Shaping a nanobody against a DUF6894 protein

The target was a DUF6894 domain-containing protein from Methylobacterium: MCHTPCYLTDTDDGRIFVPGNPVSGFDCPRKARAAADRALGSMTTEVLPGGERHVLRAIVRDEADQVIYEAAVTFAGEWKIPIAA

The starting nanobody, numbered sequentially along its chain, was: QVQLQESGGGLVQAGESLRLSCAASGGTLDNLVMGWFRQAPGKEREFVASINWSTGRSYAMDFVKGRFTISRDNSKNTLYLQMNSLKPEDTAVYYCAALDGSQGYSRRYEFAYWGQGTQVTVSS

Folding the sequences together gives this model.
């Protein structure tokens, strides 16, 4: 359970946006950042790219809804041969 | 556990509005992220909007932003989707869904609780 101050992490995999919930929040910005970075790591192994470029984001906010930390992982793939349908 | 029932769908003309409701029962909503999804015939299910139940913070996908608003009434345990300026491409079955927010670090836990859906048909 998050105590005041409470830092929440939103996640966005490009398809589904999940707003942070206090039950998963942290009372320390460094702990909240660490959790956000771990969530991004998990997303890179679980979310398939939606094309040649795909961005995964984790956004940490304080109780005033101010973004205090944001991290992203960008996948960029490129075919080096012609690909027919 | 949590049981979800949608209502408010129907047939409307383009440009009109509808409000969908999702009544929740069978448990506390405090830890949930709730959302609306839609599925048109022959297409994959598509995420529309989500809201954190306890804080009320919300998000809507760009293709409905400015037209659809997700909200909730804590006293009635009801989730809403206000749909304005409806277009024929909004025609779909709309589903209410819930995700346990305590699972927020792992994306293996998807929205686990689903309603039966309500049909929205928008004629030109």
């Amino acid at each position: 359970m998050c105590h005041t101050p409470c830092y929440l992490t939103d996640t966005d995999d490009g398809r589904i946006f999940v707003p942070g919930n206090p039950v998963s929040g942290f009372d320390c910005p460094r702990k909240a950042r660490a959790a956000a970075d771990r969530a991004l790591g998990s997303m890179t192994t679980e979310v398939l790219p939606g094309g040649e470029r795909h961005v995964l984001r984790a956004i940490v906010r304080d109780e005033a809804d101010q973004v205090i930390y944001e991290a992203a992982v960008t996948f960029a793939g490129e075919w080096k041969i012609p690909i027919a349908a | 556990q949590v049981q979800l029932q949608e209502s408010g769908g129907g047939l409307v003309q383009a440009g009109e509005s509808l409000r969908l409701s999702c009544a929740a029962s069978g448990g506390t909503l405090d830890n949930l992220v709730m959302g609306w999804f839609r599925q048109a015939p022959g297409k994959e299910r598509e995420f529309v909007a989500s809201i954190n139940w306890s804080t009320g913070r919300s998000y809507a996908m760009d293709f409905v932003k400015g037209r659809f608003t997700i909200s909730r009434d804590n006293s009635k345990n009801t989730l809403y989707l206000q749909m304005n300026s409806l277009k024929p491409e909004d025609t779909a079955v709309y589903y209410c869904a819930a995700l346990d927010g305590s699972q927020g670090y792992s994306r293996r836990y998807e929205f686990a609780y689903w309603g039966q859906g309500t049909q929205v048909t928008v004629s030109s």

Nothing was measured in a laboratory, so every structure and outcome here is a computed prediction.

We began with p.Gly101Arg in CDR3, where the glycine backbone hydrogen-bonded to target Ser24. With this mutation, the complex was predicted to hold about as before. The arginine gave up that bond and lay against target Asn21, probably an even trade. The starting design remained the baseline.

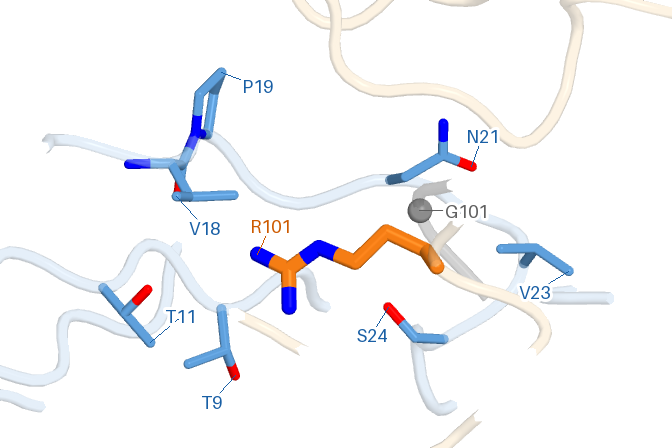
Here is p.Gly101Arg near target Asn21, Val23 and Ser24, with old side chains gray, new ones orange and target residues blue. These views use one predicted model apiece and draw its polar contacts as dashes; the text follows the consensus of the predictions, so the two can differ.

Next came p.Ser54Asn and p.Thr55Asp in CDR2, with p.Ser102Tyr in CDR3. Ser54 had grazed target Asn21 and Pro22, Thr55 had rested on Pro22, and Ser102 on Val23. The target was expected to find this variant a looser partner. Asp55 only brushed the target and Tyr102 made no lasting contact, so lost packing along this target loop may have been the cost.

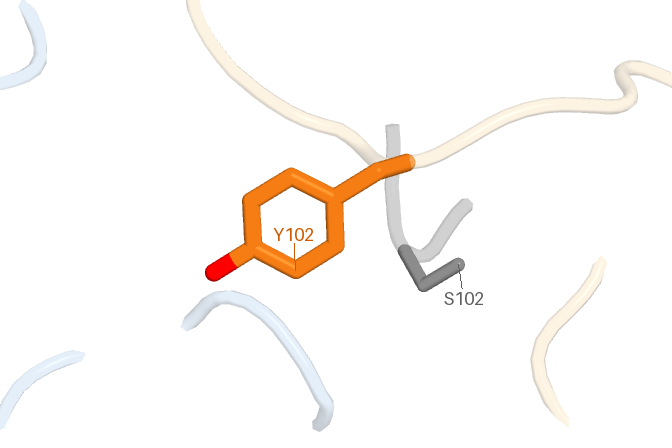
This overlay of old binder and new pose shows p.Ser102Tyr, with no target residue close enough to draw.

The mutation p.Asn52Leu replaced a CDR2 residue that touched target Pro19 and Asn21 and hydrogen-bonded to the Gly20 backbone. Here, predicted binding was essentially unaffected. Leucine kept both packing contacts without the bond, suggesting that the bond was dispensable in this setting.

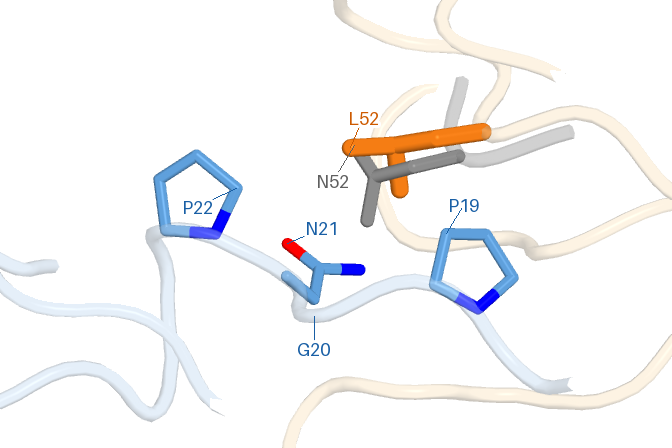
This is p.Asn52Leu beside target Pro19, Gly20, Asn21 and Pro22.

Then p.Tyr109Phe removed the hydroxyl from a CDR3 ring that had no steady hold on the target. Modelled binding got better. Phenylalanine settled against target Thr11, Asp13, Ile16, Val18 and Met43, perhaps because a ring with no hydroxyl to satisfy entered this partly greasy patch more easily. This variant became the baseline.

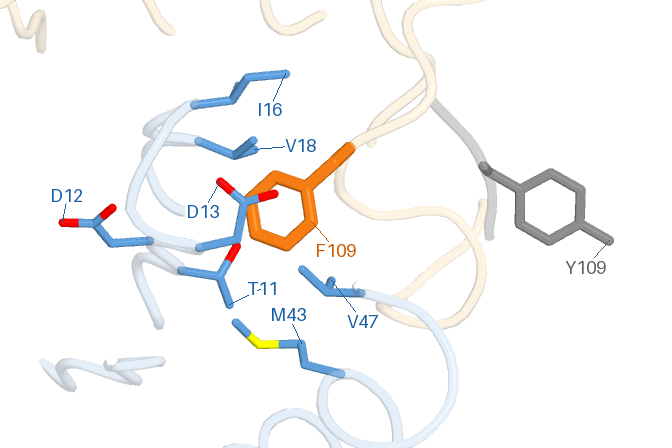
With the old binder overlaid on the new pose, p.Tyr109Phe appears by target Thr11, Asp13, Ile16, Val18 and Met43.

The following variant combined p.Ser50Ala, p.Ser102Gln and p.Phe109Ser. Ser50, in CDR2, had hydrogen-bonded to the backbone of target Phe17, Ser102 had touched Val23, and Phe109 had covered its new patch. Compared with the baseline, the trio was predicted to reduce affinity. Ala50 touched target Pro19 instead, while Gln102 and Ser109 found no stable partners. Losing the ring was a plausible cause, though all three positions gave something up.

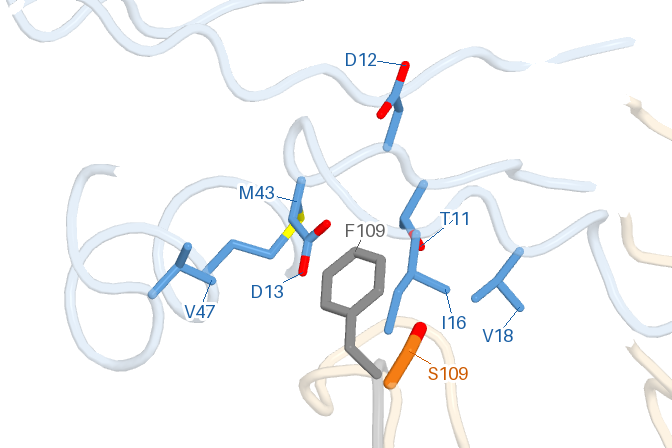
This view shows p.Phe109Ser with target Thr11, Ile16, Val18 and Met43.

We turned to p.Asn52Phe, p.Leu99Lys and p.Arg108Gly. Asn52 had engaged target Gly20 and Asn21, while in CDR3 Leu99 had leaned on Val18 and Arg108 on Thr11. Owing to these mutations, the modelled complex weakened sharply. Phe52 lay on target Asn21 and Pro22 without the Gly20 bond, Lys99 lost its contact, and Gly108 merely skimmed Val18. A bulky ring against the loop and a charge facing valine could both have hurt.

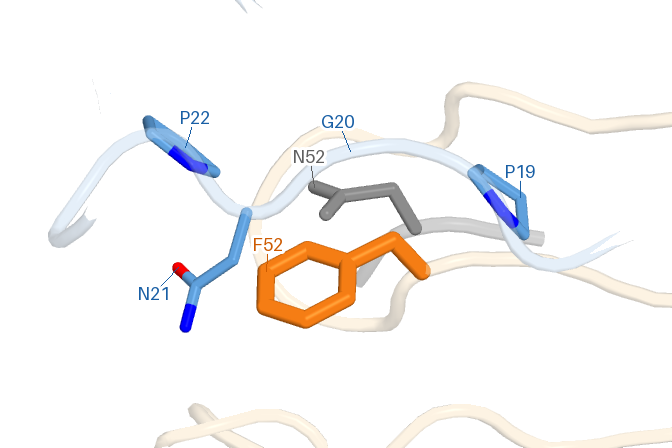
Here p.Asn52Phe is drawn against target Pro19 through Pro22.

On its own, p.Leu99Tyr put a ring where leucine had met target Val18. The target was predicted to find this a weaker partner. Tyrosine still touched Val18, and the binder even gained contacts elsewhere, so the contacts did not explain the decline.

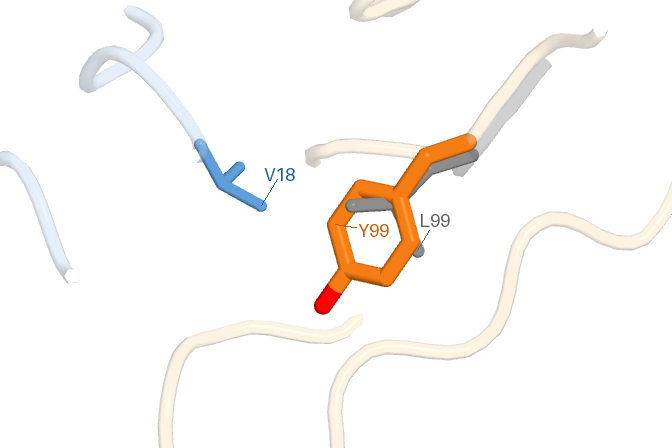
This is p.Leu99Tyr next to target Val18.

The mutation p.Gly101Arg then returned on the Phe109 baseline, where the glycine still bonded to target Ser24. Computed binding was again about the same. Arginine moved onto target Asn21, and the binder gained contacts with Pro19 while Phe109 let go of Val18, changes that apparently balanced.

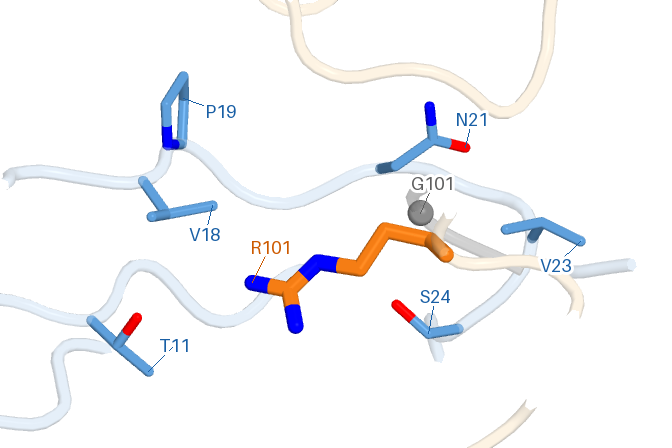
Here p.Gly101Arg appears with target Val18, Pro19, Asn21 and Ser24.

Next were p.Val33Ile, p.Asn52Ser and p.Tyr105Ile, one in each CDR. Val33 had touched target Val18, Asn52 had engaged Gly20 and Asn21, and Tyr105 had lain across Thr9 and the helix residues Ala35 and Ala39. For this combination, predicted binding got better. Ile33 reached both target Val18 and Pro19, Ser52 packed against Pro19 and hydrogen-bonded to Gly20 and Asn21, and Ile105 kept the tyrosine's partners. A closer fit around the loop seemed likely, though no single mutation could be credited. All three entered the new baseline.

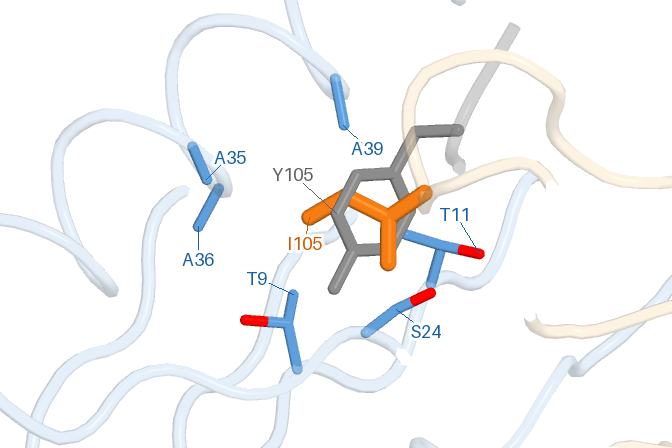
This shows p.Tyr105Ile with target Thr9, Ala35, Ala36 and Ala39.

Then came p.Ile33Ser, p.Ser106His and p.Phe109Tyr. Ile33 had covered target Val18 and Pro19, Ser106 in CDR3 had grazed Ser42, and Phe109 had filled its patch, now including Asp12. Relative to the baseline, these mutations were predicted to reduce affinity greatly. Ser33 hydrogen-bonded to target Asn21, His106 only brushed the helix, and Tyr109 kept just Val18. Nonpolar packing thus thinned in two places, which may have outweighed the new bond.

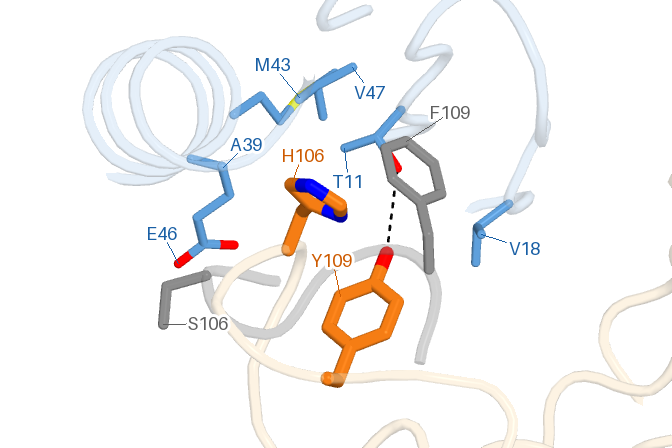
With the old binder overlaid on the new pose, p.Phe109Tyr and p.Ser106His appear near target Val18, Ala39, Met43 and Glu46.

Within CDR3 we saw p.Gly104Leu, p.Ile105Leu and p.Arg108Tyr. The Gly104 backbone had bonded to target Ser24, Ile105 had touched Thr9, Ala35 and Ala39, and Arg108 was by now only skimming the surface. The complex was expected to stay about as stable as before. Leu104 traded the bond for packing on target Val18, Gly20, Asn21 and Ser24, Leu105 lost Ala35, and Tyr108 grazed Glu46. Gains and losses presumably cancelled.

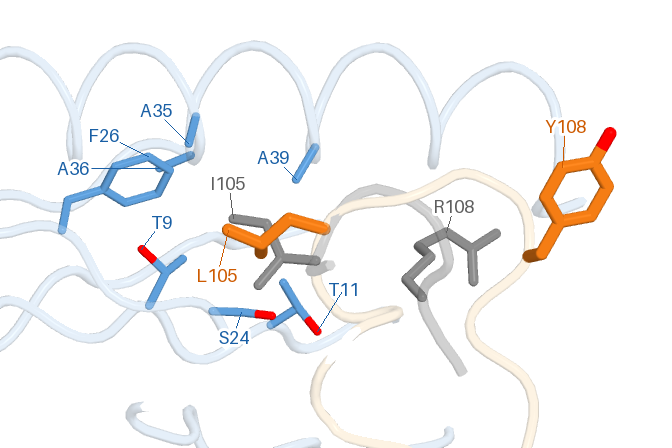
Here are p.Ile105Leu and p.Arg108Tyr with target Thr9, Thr11, Ala35 and Ala39.

Now p.Phe109Tyr came alone, at the ring spanning target Thr11, Asp12, Asp13, Ile16, Val18 and Met43. The target was predicted to find it a roughly unchanged partner. Tyrosine hydrogen-bonded to target Asp13 and packed against it and Val47, possibly compensating for the contacts it left. So phenylalanine's advantage seemed to depend on its surroundings, and this mutation alone did not account for the earlier large drop.

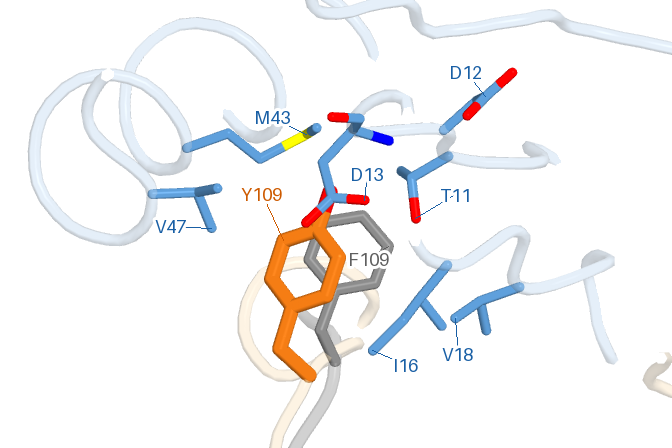
This is p.Phe109Tyr among target Asp13, Ile16, Val18, Met43 and Val47.

The next variant carried p.Leu32Thr in CDR1 with p.Gly104Ser and p.Arg108Lys. Leu32 had brushed target Asn21, Gly104 had bonded to Ser24, and Arg108 had grazed Thr11, Ser42 and Glu46. Modelled binding suffered. Thr32 remained marginal and Lys108 touched target Glu46, but Ser104 lost its contact and binder Ser52 lost both hydrogen bonds. Unlike leucine, serine at 104 supplied no replacement packing, which may have mattered.

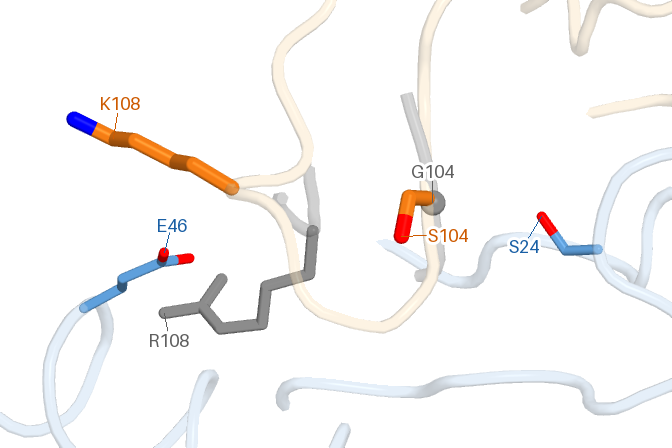
The old binder is overlaid on the new pose to show p.Arg108Lys and p.Gly104Ser with target Ser24 and Glu46.

Then p.Ser52His replaced the small residue that touched target Pro19 and bonded to Gly20 and Asn21. Predicted binding got much worse. Histidine kept a bond to Asn21 but exchanged Pro19 and Gly20 for Pro22, and binder Arg57 picked up target Leu8 and Gly20. Much the same rearrangement had accompanied Phe52, suggesting that a rigid ring did not fit where serine, asparagine and leucine did.

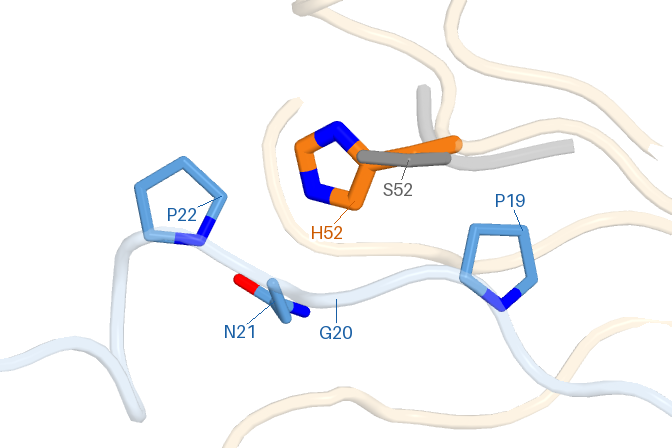
This shows p.Ser52His against target Pro19 through Pro22.

We moved to p.Ile33Thr, p.Ser50Asp and p.Arg108Leu. Ile33 had rested on target Val18 and Pro19, Ser50 had bonded to the Phe17 backbone, and Arg108 had made only glancing contacts. Against the baseline, the set was predicted to reduce affinity severely. No reliable bound arrangement emerged, so new contacts could not be read. Burying an aspartate against the target's strand was one conceivable problem.

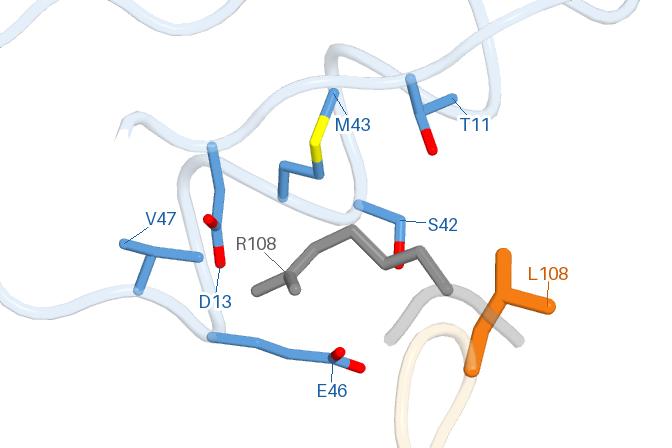
With the variant laid onto the earlier pose, p.Arg108Leu appears near target Thr11, Ser42, Met43 and Glu46.

Next came p.Asp30Glu, p.Ser50Ala and p.Tyr59Trp. In CDR1, the Asp30 backbone had bonded to target Asn21, while in CDR2 Ser50 had bonded to Phe17 and Tyr59 had packed against it. Owing to these mutations, the computed complex weakened. Trp59 stayed on target Phe17, but Glu30 only grazed Asn21 and Ala50 again settled for Pro19. The two missing hydrogen bonds offered a likely explanation.

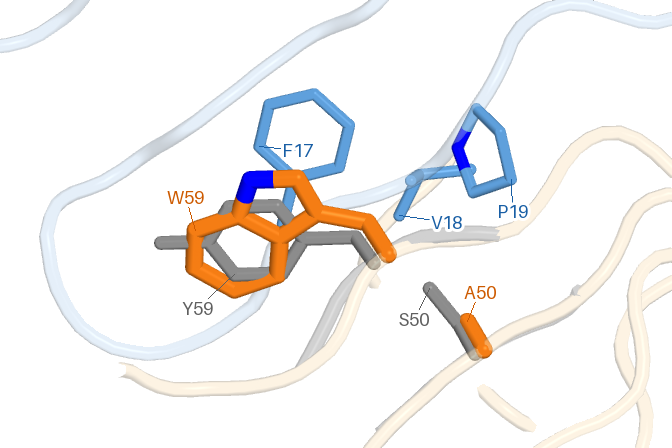
Here are p.Ser50Ala and p.Tyr59Trp with target Phe17, Val18 and Pro19.

The single mutation p.Asp30Thr changed that same residue, whose backbone bonded to target Asn21. The target was expected to find it an equivalent partner. Threonine kept the bond, suggesting that the main chain mattered more here than the charge.

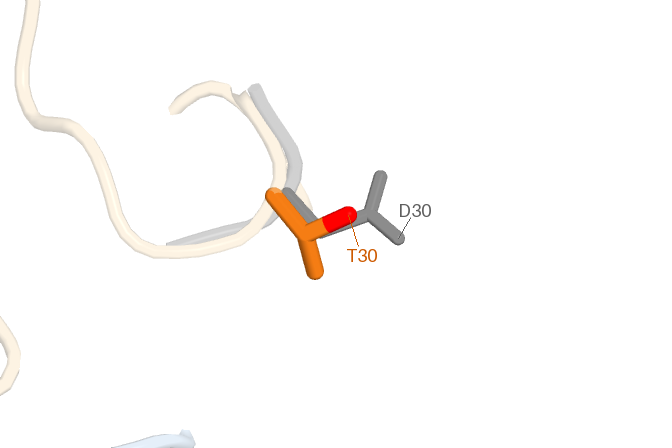
This is p.Asp30Thr, with no target residue close enough to draw.

Then p.Asp30Arg, p.Leu32Val and p.Phe109Leu came together. Asp30 had bonded to target Asn21, Leu32 had brushed it, and Phe109 had covered its broad patch. Predicted binding suffered. Arg30 and Val32 made only faint contacts, Leu109 scarcely reached target Val18, and binder Ser52 lost its hydrogen bonds. Leucine probably could not stand in for a ring, though its effect was not isolated.

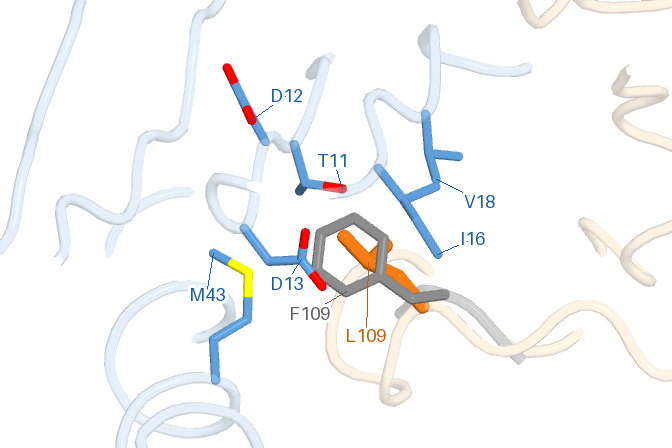
This view shows p.Phe109Leu with target Thr11, Asp13, Ile16, Val18 and Met43.

The best design therefore carried p.Val33Ile, p.Asn52Ser, p.Tyr105Ile and p.Tyr109Phe. It was predicted to bind far better than the start, with a confidently modelled interface: QVQLQESGGGLVQAGESLRLSCAASGGTLDNLIMGWFRQAPGKEREFVASISWSTGRSYAMDFVKGRFTISRDNSKNTLYLQMNSLKPEDTAVYYCAALDGSQGISRRFEFAYWGQGTQVTVSS

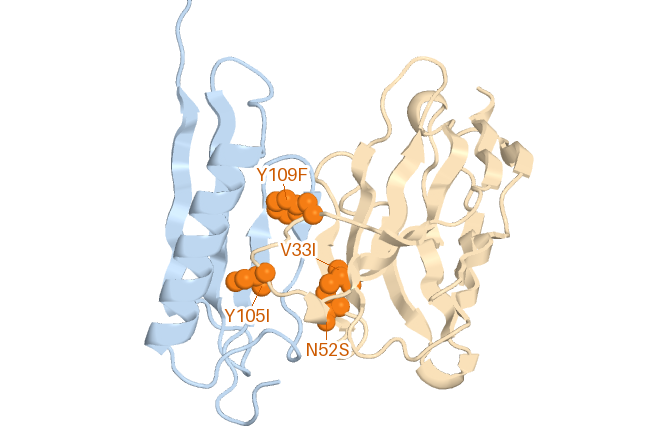
The whole final complex shows the target in pale blue, the binder in pale orange and the changed side chains as orange spheres.

So what did this target want? The predictions favored a close fit along its strand and loop from Ile16 to Ser24. On the binder, that meant aliphatic side chains at 33 and 99 against target Val18, serine at 50 for the Phe17 backbone, and a residue without a ring at 52, serine in the best design. They also favored an aromatic ring at binder 109, between the target's strands and Met43, and a nonpolar residue at 105 against the helix alanines.

Binder Phe37, Phe47 and Tyr59 packed around target Arg15 to Phe17, and binder Arg57 formed salt bridges with target Asp10 and Asp65, though none was varied alone. Binder positions 30, 101 and 108 accepted some substitutions. The predictions argued most directly against histidine at 52 and tyrosine at 99. Less certainly, since these came in combinations, they disfavored polar residues at 33, larger residues at 102, and losing either the hydroxyl at 50 or the ring at 109.